# Minibinder design against a Lishizhenia PH domain-containing protein

The target is a PH domain-containing protein from Lishizhenia, and the sequence used may be a single domain of it. The binder is a 64-residue minibinder with three helices.

Target sequence: MKWIGKRTSVVDQKDTLSFVIYPEPIGWKKHLIGFWFLLWLAIGAYVTSELFRGYEENQQIVLFIFMAFWMYFAVRVGKTTLYQYFGKELIKINDHELILKKATGSYGKSNRLFLENITKMREVELKDNSFQSIFENSPWVAGTPRIEFEYLGKTYSFGRKLNPSDRRLIYNYITKRITKNVRQANKA

Starting binder: QYYFPDMSDEELDRLYEEAVRKQSARNPDIPESQIRRHILDLLRWAAPDGNPATYLEILREVIQ

The predicted pose of the binder on its target:
Amino acid sequence: MKWIGKRTSVVDQKDTLSFVIYPEPIGWKKHLIGFWFLLWLAIGAYVTSELFRGYEENQQIVLFIFMAFWMYFAVRVGKTTLYQYFGKELIKINDHELILKKATGSYGKSNRLFLENITKMREVELKDNSFQSIFENSPWVAGTPRIEFEYLGKTYSFGRKLNPSDRRLIYNYITKRITKNVRQANKA
Amino acid sequence: QYYFPDMSDEELDRLYEEAVRKQSARNPDIPESQIRRHILDLLRWAAPDGNPATYLEILREVIQ
Repeated sequence: MKWIGKRTSVVDQKDTLSFVIYPEPIGWKKHLIGFWFLLWLAIGAYVTSELFRGYEENQQIVLFIFMAFWMYFAVRVGKTTLYQYFGKELIKINDHELILKKATGSYGKSNRLFLENITKMREVELKDNSFQSIFENSPWVAGTPRIEFEYLGKTYSFGRKLNPSDRRLIYNYITKRITKNVRQANKA
Repeated sequence: QYYFPDMSDEELDRLYEEAVRKQSARNPDIPESQIRRHILDLLRWAAPDGNPATYLEILREVIQ
């Protein structure tokens, strides 16, 4: 078992290469964001109950506009909160496939991708001091993936908020193993 | 009818705890609770069928 930074662990076996990537630690701040999310849910429940009080049409329109605003932030902050508590990114490379799973707890869709069809694997950099960089590094968002690749015309990605050194090591590890396994398959 | 009767949960638990100790000693900056979760997630991810032989192989690699 080898560590890449503090968030990523790798086990390199003869038949498989396995990675586990945990969220960037934000310490106690995830508890503050979680508490704020619970309060936001309580506010939504209160406003929903007010919709049944028989307000006038103009007042009902304002309440519905607020509920749309509320839903947007509930979804955004809720996804980040769940990711911080239960999120992980799981990558496994066997002889013929890359299996990518972005999990929340035990739930998540696994994508099984043949190695020979994976192309254009690249690292993604955010420019320092850009507004996008500052927002994406905040504790309020899960962040953008830092490694991308293409599979049959579709873009896949992983490695949310990876720092450049961890990103580079993971990229090199994965691309080396893919190249090795594709070469071995072609020698058959 | 492939059964591994020589495997025991007690031996796996012992190796798991040794793996946690070794990784904690090698990586003092990483909380032990996080190391425990990483090892468990790697075991489940690498061997989803729960094959004890695969678990032993992974745990031995973690310990080395």

The site lies mostly on the target's β-strands, including W3, T8 to D12, S18 to V20, K88, L90 to K92, I99 and K101. Its loops contribute M1, G5 to R7, Q13 and Y22.

All structures here are computed, and every verdict on binding is a prediction from a modelled interface rather than a measurement. Each round applies a few swaps to the incumbent, the best design so far, and is compared with it. Swap positions always refer to the binder.

Round 1. The swaps are W to E at position 45 and T to H at position 54, and the variant ranks lower. In the starting binder, W45 on helix 2 lies against the target's L90, I91, K92, I99 and K101, with hydrogen bonds to the I91 backbone and, through its own backbone, to K92. T54 on helix 3 only grazes the target's Q13. The variant cannot be placed reliably, so its contacts are unknown. Losing the broad indole ring is the likelier cause, since glutamate offers little nonpolar surface, even if its charge might seem to suit the lysines.

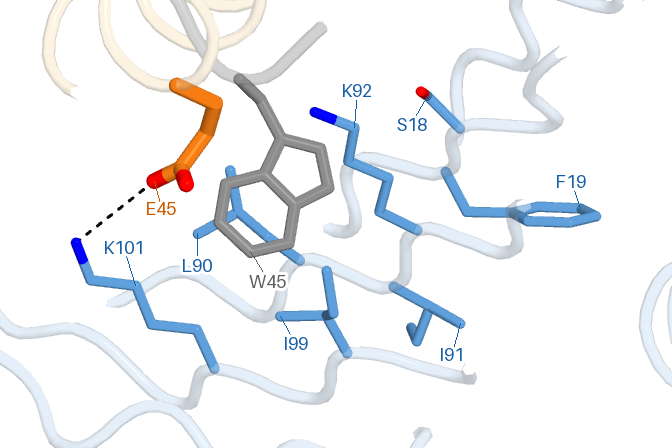
W to E at position 45 near the target's L90, I91, K92, I99 and K101, with the old side chain gray, the new one orange and target residues blue. Here and below, any dashes link polar atoms that lie close in one sampled model; the discussion ignores those that don't recur across predictions.

Round 2. With H to Q at position 38, D to L at position 41 and W to P at position 45, the design ranks far lower and has no dependable pose. All three sit on helix 2. The binder's H38 had touched the target's W3, T8, S9, V20 and Y22, hydrogen bonding to S9 and the R7 backbone. Its D41 had a salt bridge to the target's K88 and a hydrogen bond to Y22. Leucine can make neither bond, and proline both removes the indole and tends to disrupt helices. The blame cannot be apportioned.

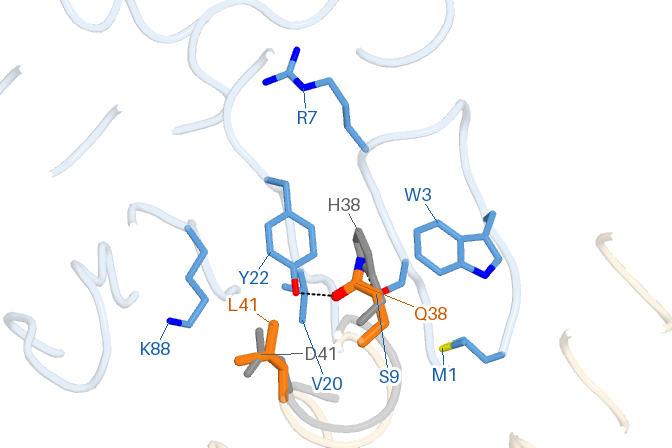
H to Q at position 38 and D to L at position 41, with the target's W3, R7, S9, V20, Y22 and K88.

Round 3. Swapping I to F at position 30 and H to A at position 38 leaves the ranking about the same. The binder's F30, in the loop before helix 2, covers the target's W3 and K6 as isoleucine did. Its A38 reaches only the target's W3 and Y22, losing the histidine's hydrogen bonds, and three more hydrogen bonds disappear elsewhere. The contacts do not explain why this costs so little, though phenylalanine may compensate. The starting design stays.

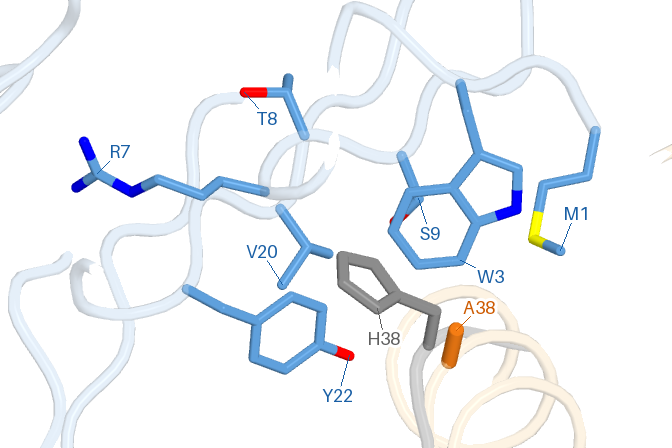
H to A at position 38, with the target's W3, R7, T8, S9, V20 and Y22.

Round 4. This round changes Q to N at position 23 and L to M at position 42, and the modelled interface improves. On helix 1, the binder's N23 keeps the hydrogen bond to the target's W3 but no longer rests on M1. On helix 2, M42 retains leucine's contacts with the target's M1, V11, S18 and V20 and adds S9, V10 and F19. A longer, flexible, unbranched side chain plausibly fits these strands more closely, although neither swap is tested alone. Both carry forward in the new incumbent.

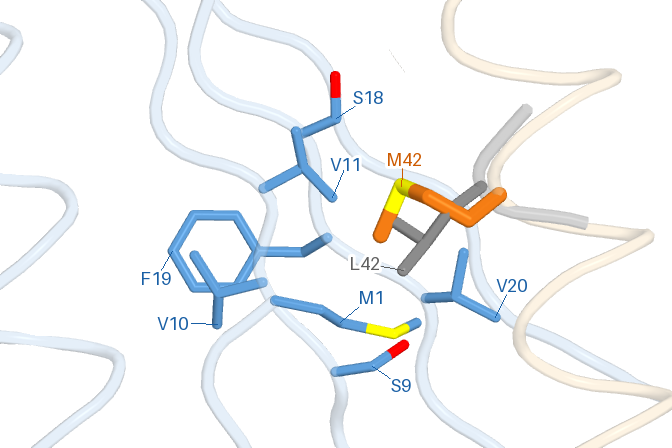
L to M at position 42, with the target's M1, S9, V10, V11, S18, F19 and V20.

Round 5. The design ranks lower after W to M at position 45, V to F at position 62 and Q to V at position 64. The binder's M45 touches the target's S18, L90 and K92, but loses I91, I99 and K101, along with the hydrogen bond to the I91 backbone. On helix 3, F62 adds the target's V11 to the existing M1 contact, while the terminal V64 makes no lasting contact. Nonpolar character alone seems insufficient at position 45, where methionine lacks tryptophan's flat face and ring NH.

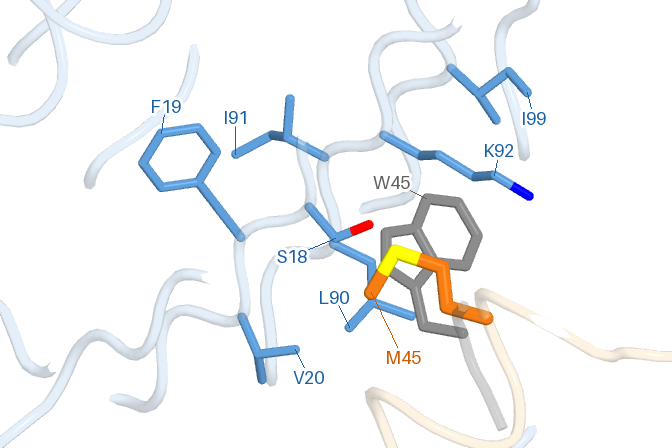
W to M at position 45, with the target's S18, L90, I91, K92 and I99.

Round 6. Here the swaps are I to H at position 30, H to A at position 38 and D to Y at position 41, and the result ranks far lower. No trustworthy pose emerges. Alanine at 38 was tolerated in round 3, which points toward the other swaps or the combination. Histidine is a more polar partner for the target's W3 and K6 than isoleucine, and tyrosine puts a bulky, uncharged ring where aspartate paired with the target's K88.

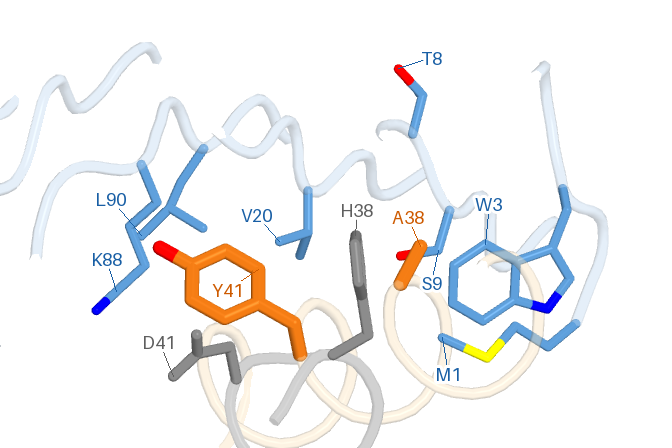
H to A at position 38 and D to Y at position 41, overlaid on the incumbent's pose, with the target's W3, T8, S9, V20 and K88.

Round 7. The modelled interface improves with A to V at position 46, I to L at position 58 and V to I at position 62. The binder's V46 now brushes the target's Q13 and K92 as well as S18, its L58 brushes V11 as well as Q13, and its I62 stays against M1. The unchanged binder residue E61 gains a hydrogen bond to the target's Q13. These modest changes may settle helices 2 and 3 more snugly at the edge of the site, with no single swap clearly responsible. All three join the incumbent.

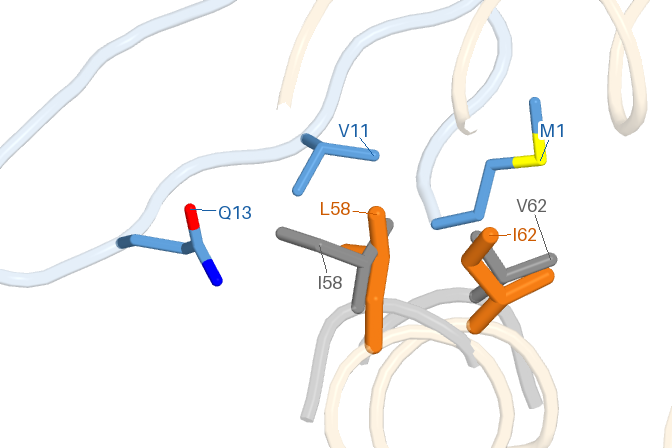
V to I at position 62 and I to L at position 58, with the target's M1, V11 and Q13.

Round 8. Changing I to L at position 39 and I to T at position 62 makes the modelled interface deteriorate sharply. Both binder positions still touch the target's M1, and T62 hydrogen bonds to its backbone. Other hydrogen bonds appear too, but the binder's M42 loses the target's M1, its I30 loses K6, and its E61 loses the bond to Q13. Reshaping one side chain beside the target's M1 and making another polar may disturb the packing there more than new bonds can repay.

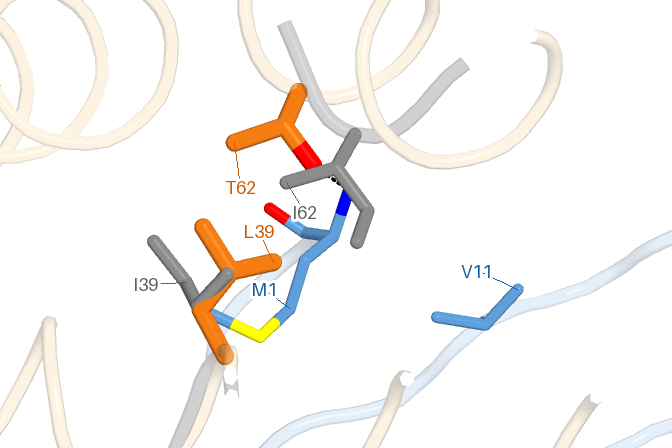
I to T at position 62 and I to L at position 39, with the target's M1 and V11.

Round 9. A variant with I to N at position 30, D to Q at position 41 and I to L at position 62 ranks far lower. Its placement is too uncertain to give contacts. Asparagine offers less nonpolar surface to the target's W3 and K6, glutamine can hydrogen bond but cannot form a salt bridge with K88, and leucine presents a different shape to M1. As in round 6, positions 30 and 41 change together, so their effects remain entangled.

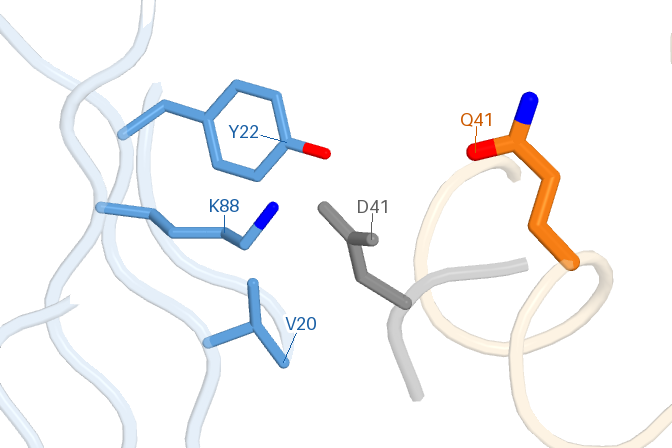
D to Q at position 41, overlaid on the incumbent's pose, with the target's V20, Y22 and K88.

Round 10. The swaps D to N at position 29, I to L at position 30 and E to F at position 61 leave the ranking essentially level. The binder's N29 gives up a marginal contact with the target's K6, and its L30 keeps both W3 and K6. Its F61 loses the hydrogen bond to the target's Q13 but spreads across V11, D12 and Q13, so added packing may offset the missing bond. The incumbent is retained.

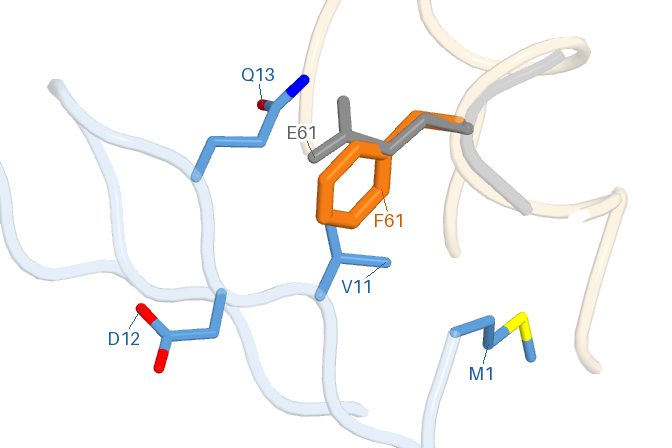
E to F at position 61, with the target's M1, V11, D12 and Q13.

Round 11. With M to Q at position 42, L to N at position 58 and I to V at position 62, the modelled interface deteriorates greatly. The binder's Q42 hydrogen bonds to the target's S9 and S18 and still touches M1, V11 and V20, but loses V10 and F19. Its N58 no longer reaches the target's V11, while V62 remains on M1. Valine at 62 served in earlier incumbents, so the polar swaps are the stronger suspects. Burying an amide means stripping away its water, a cost that the new bonds may not recover.

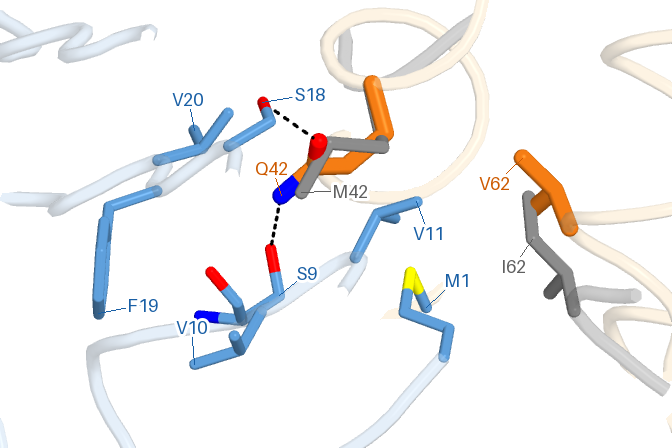
M to Q at position 42 and I to V at position 62, with the target's M1, S9, V10, V11, S18, F19 and V20.

Round 12. The swaps are Q to V at position 34, N to D at position 51 and L to K at position 56, and the design ranks higher. On helix 2, the binder's Q34 had only skimmed the target's K6 and Y22, whereas V34 sits against Y22. The binder's H38 also gains a backbone hydrogen bond to that tyrosine. A compact nonpolar group beside the ring is a plausible source of the gain. Positions 51 and 56 have no persistent target contact before or after, but could act through the binder's fold or charge. This variant becomes the incumbent.

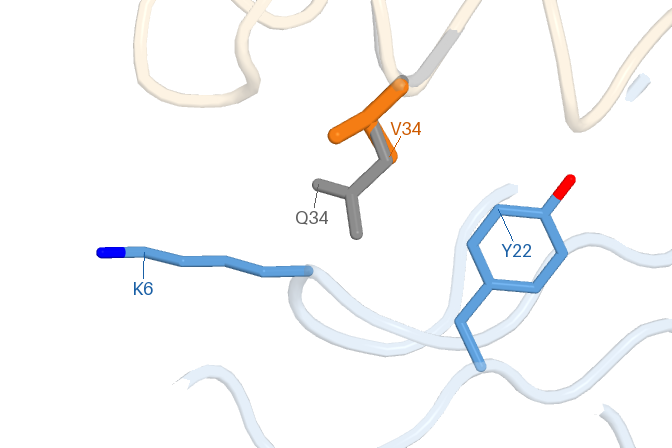
Q to V at position 34, with the target's K6 and Y22.

Round 13. After N to D at position 23, D to L at position 41 and E to V at position 61, the design ranks lower. The binder's D23 keeps the hydrogen bond to the target's W3 and adds contact with M1. Its L41 lies against the target's V20, Y22 and K88, but without the salt bridge or the hydrogen bond to Y22. Its V61 loses the bond to the target's Q13. Round 10 tolerated losing that last bond, albeit with a larger replacement, so the missing aspartate at 41 is the likelier explanation.

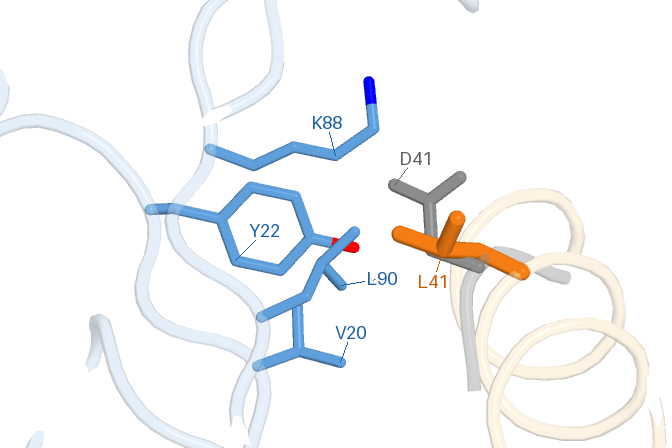
D to L at position 41, with the target's V20, Y22, K88 and L90.

Round 14. Combining W to R at position 45, E to L at position 61 and I to T at position 62 gives a design that ranks far lower. It has no reliable pose. Arginine brings positive charge toward the target's K92 and K101 and probably cannot replace the indole against L90 and I99. Leucine cannot hydrogen bond to the target's Q13 through its side chain, and threonine at 62 also featured in the steep drop of round 8. Any of these may contribute.

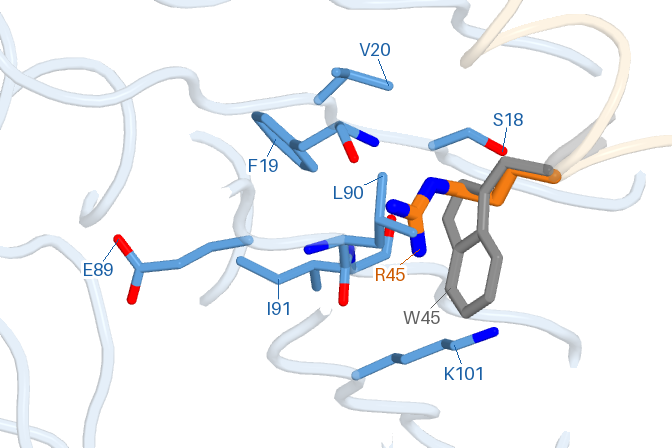
W to R at position 45, overlaid on the incumbent's pose, with the target's S18, L90, I91 and K101.

Round 15. The ranking holds about steady with D to W at position 29 and Q to L at position 64. The binder's W29 rests on the target's K6, which aspartate only grazed, and its L64 loses a faint contact with M1. Both are peripheral loop positions, where added nonpolar surface probably remains too exposed to help. Neither swap is kept.

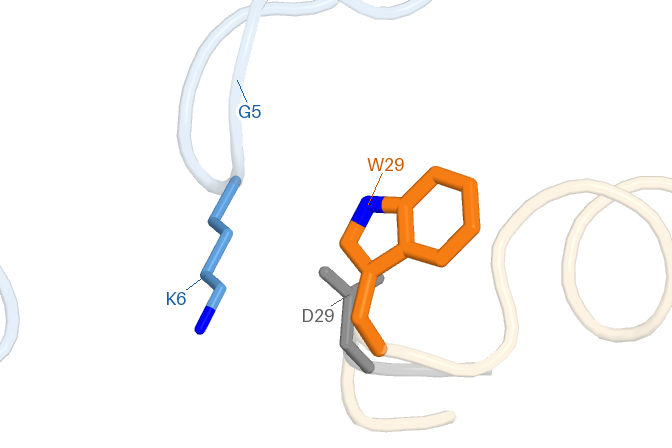
D to W at position 29, with the target's G5 and K6.

Round 16. The modelled interface deteriorates with H to T at position 38 and E to P at position 61. The binder's T38 touches the target's M1, W3 and Y22 and hydrogen bonds to Y22, but loses R7, T8, S9 and V20. Its P61 trades the bond to the target's Q13 for a backbone hydrogen bond with M1. The binder's N23 and I35 also lose their hold on the target's W3. Since alanine at 38 was tolerated in round 3, lost histidine contacts may not be the whole cause. Proline could distort helix 3, and branched threonine could shift helix 2.

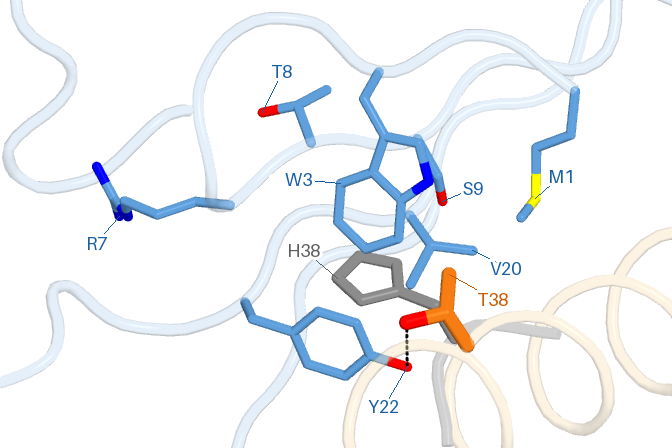
H to T at position 38, with the target's M1, W3, R7, S9, V20 and Y22.

Round 17. Swapping F to P at position 4, D to G at position 6 and K to R at position 22 leaves the ranking much as it was. The first two lie in the binder's opening loop and the third on helix 1. None contacts the target consistently before or after, which fits the neutral outcome, and the incumbent stands.

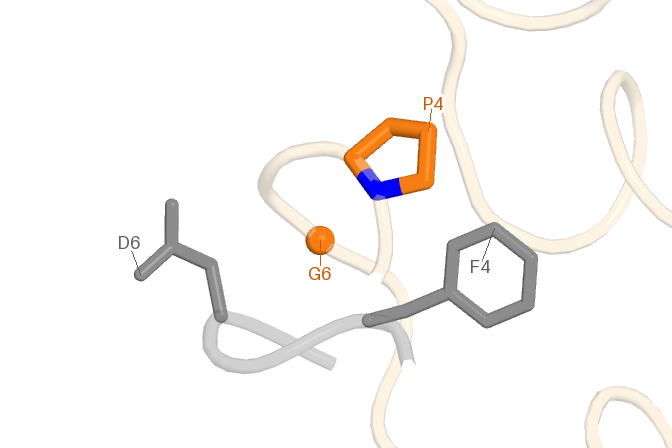
F to P at position 4 and D to G at position 6, with the old binder overlaid on the new pose and no target residue near enough to draw.

The best design overall is the one from round 12, which carries the swaps of rounds 4, 7 and 12. It ranks far higher than the start, and its interface is predicted with confidence.

Final binder: QYYFPDMSDEELDRLYEEAVRKNSARNPDIPESVIRRHILDMLRWVAPDGDPATYKELLREIIQ

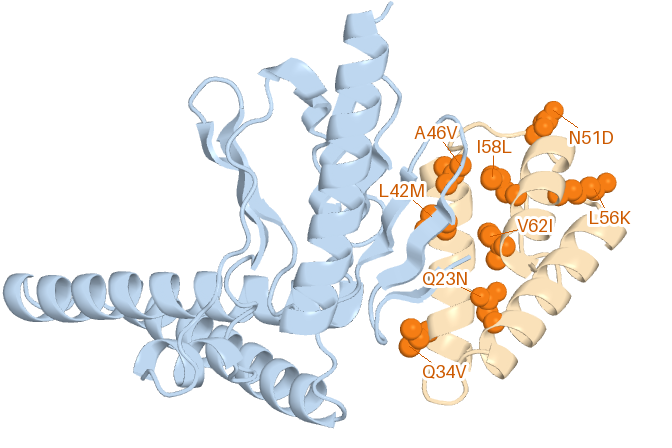
The whole final complex, with the target pale blue, the binder pale orange and side chains that differ from the start as orange spheres.

The predictions favor a binder anchored by helix 2. Position 45 suits tryptophan, lying across the target's L90 to K92, I99 and K101. Position 41 suits aspartate, paired with the target's K88 and Y22. Every variant replacing either ranks lower, though always alongside other swaps. Position 42 favors a flexible nonpolar side chain, such as methionine, over the target's V11 and V20. Histidine at 38 makes extensive contacts but appears replaceable in at least one setting.

Around this core, the predictions favor nonpolar residues at binder position 30 against the target's W3, valine at 34 beside Y22, and isoleucines at 39 and 62 against M1. Binder position 61 accommodates either a hydrogen bond to the target's Q13 or aromatic packing. The modelled results argue against polar replacements at 30, 42 and 62, charged residues at 45, prolines in the contacting helices, and giving up close nonpolar packing merely to add hydrogen bonds.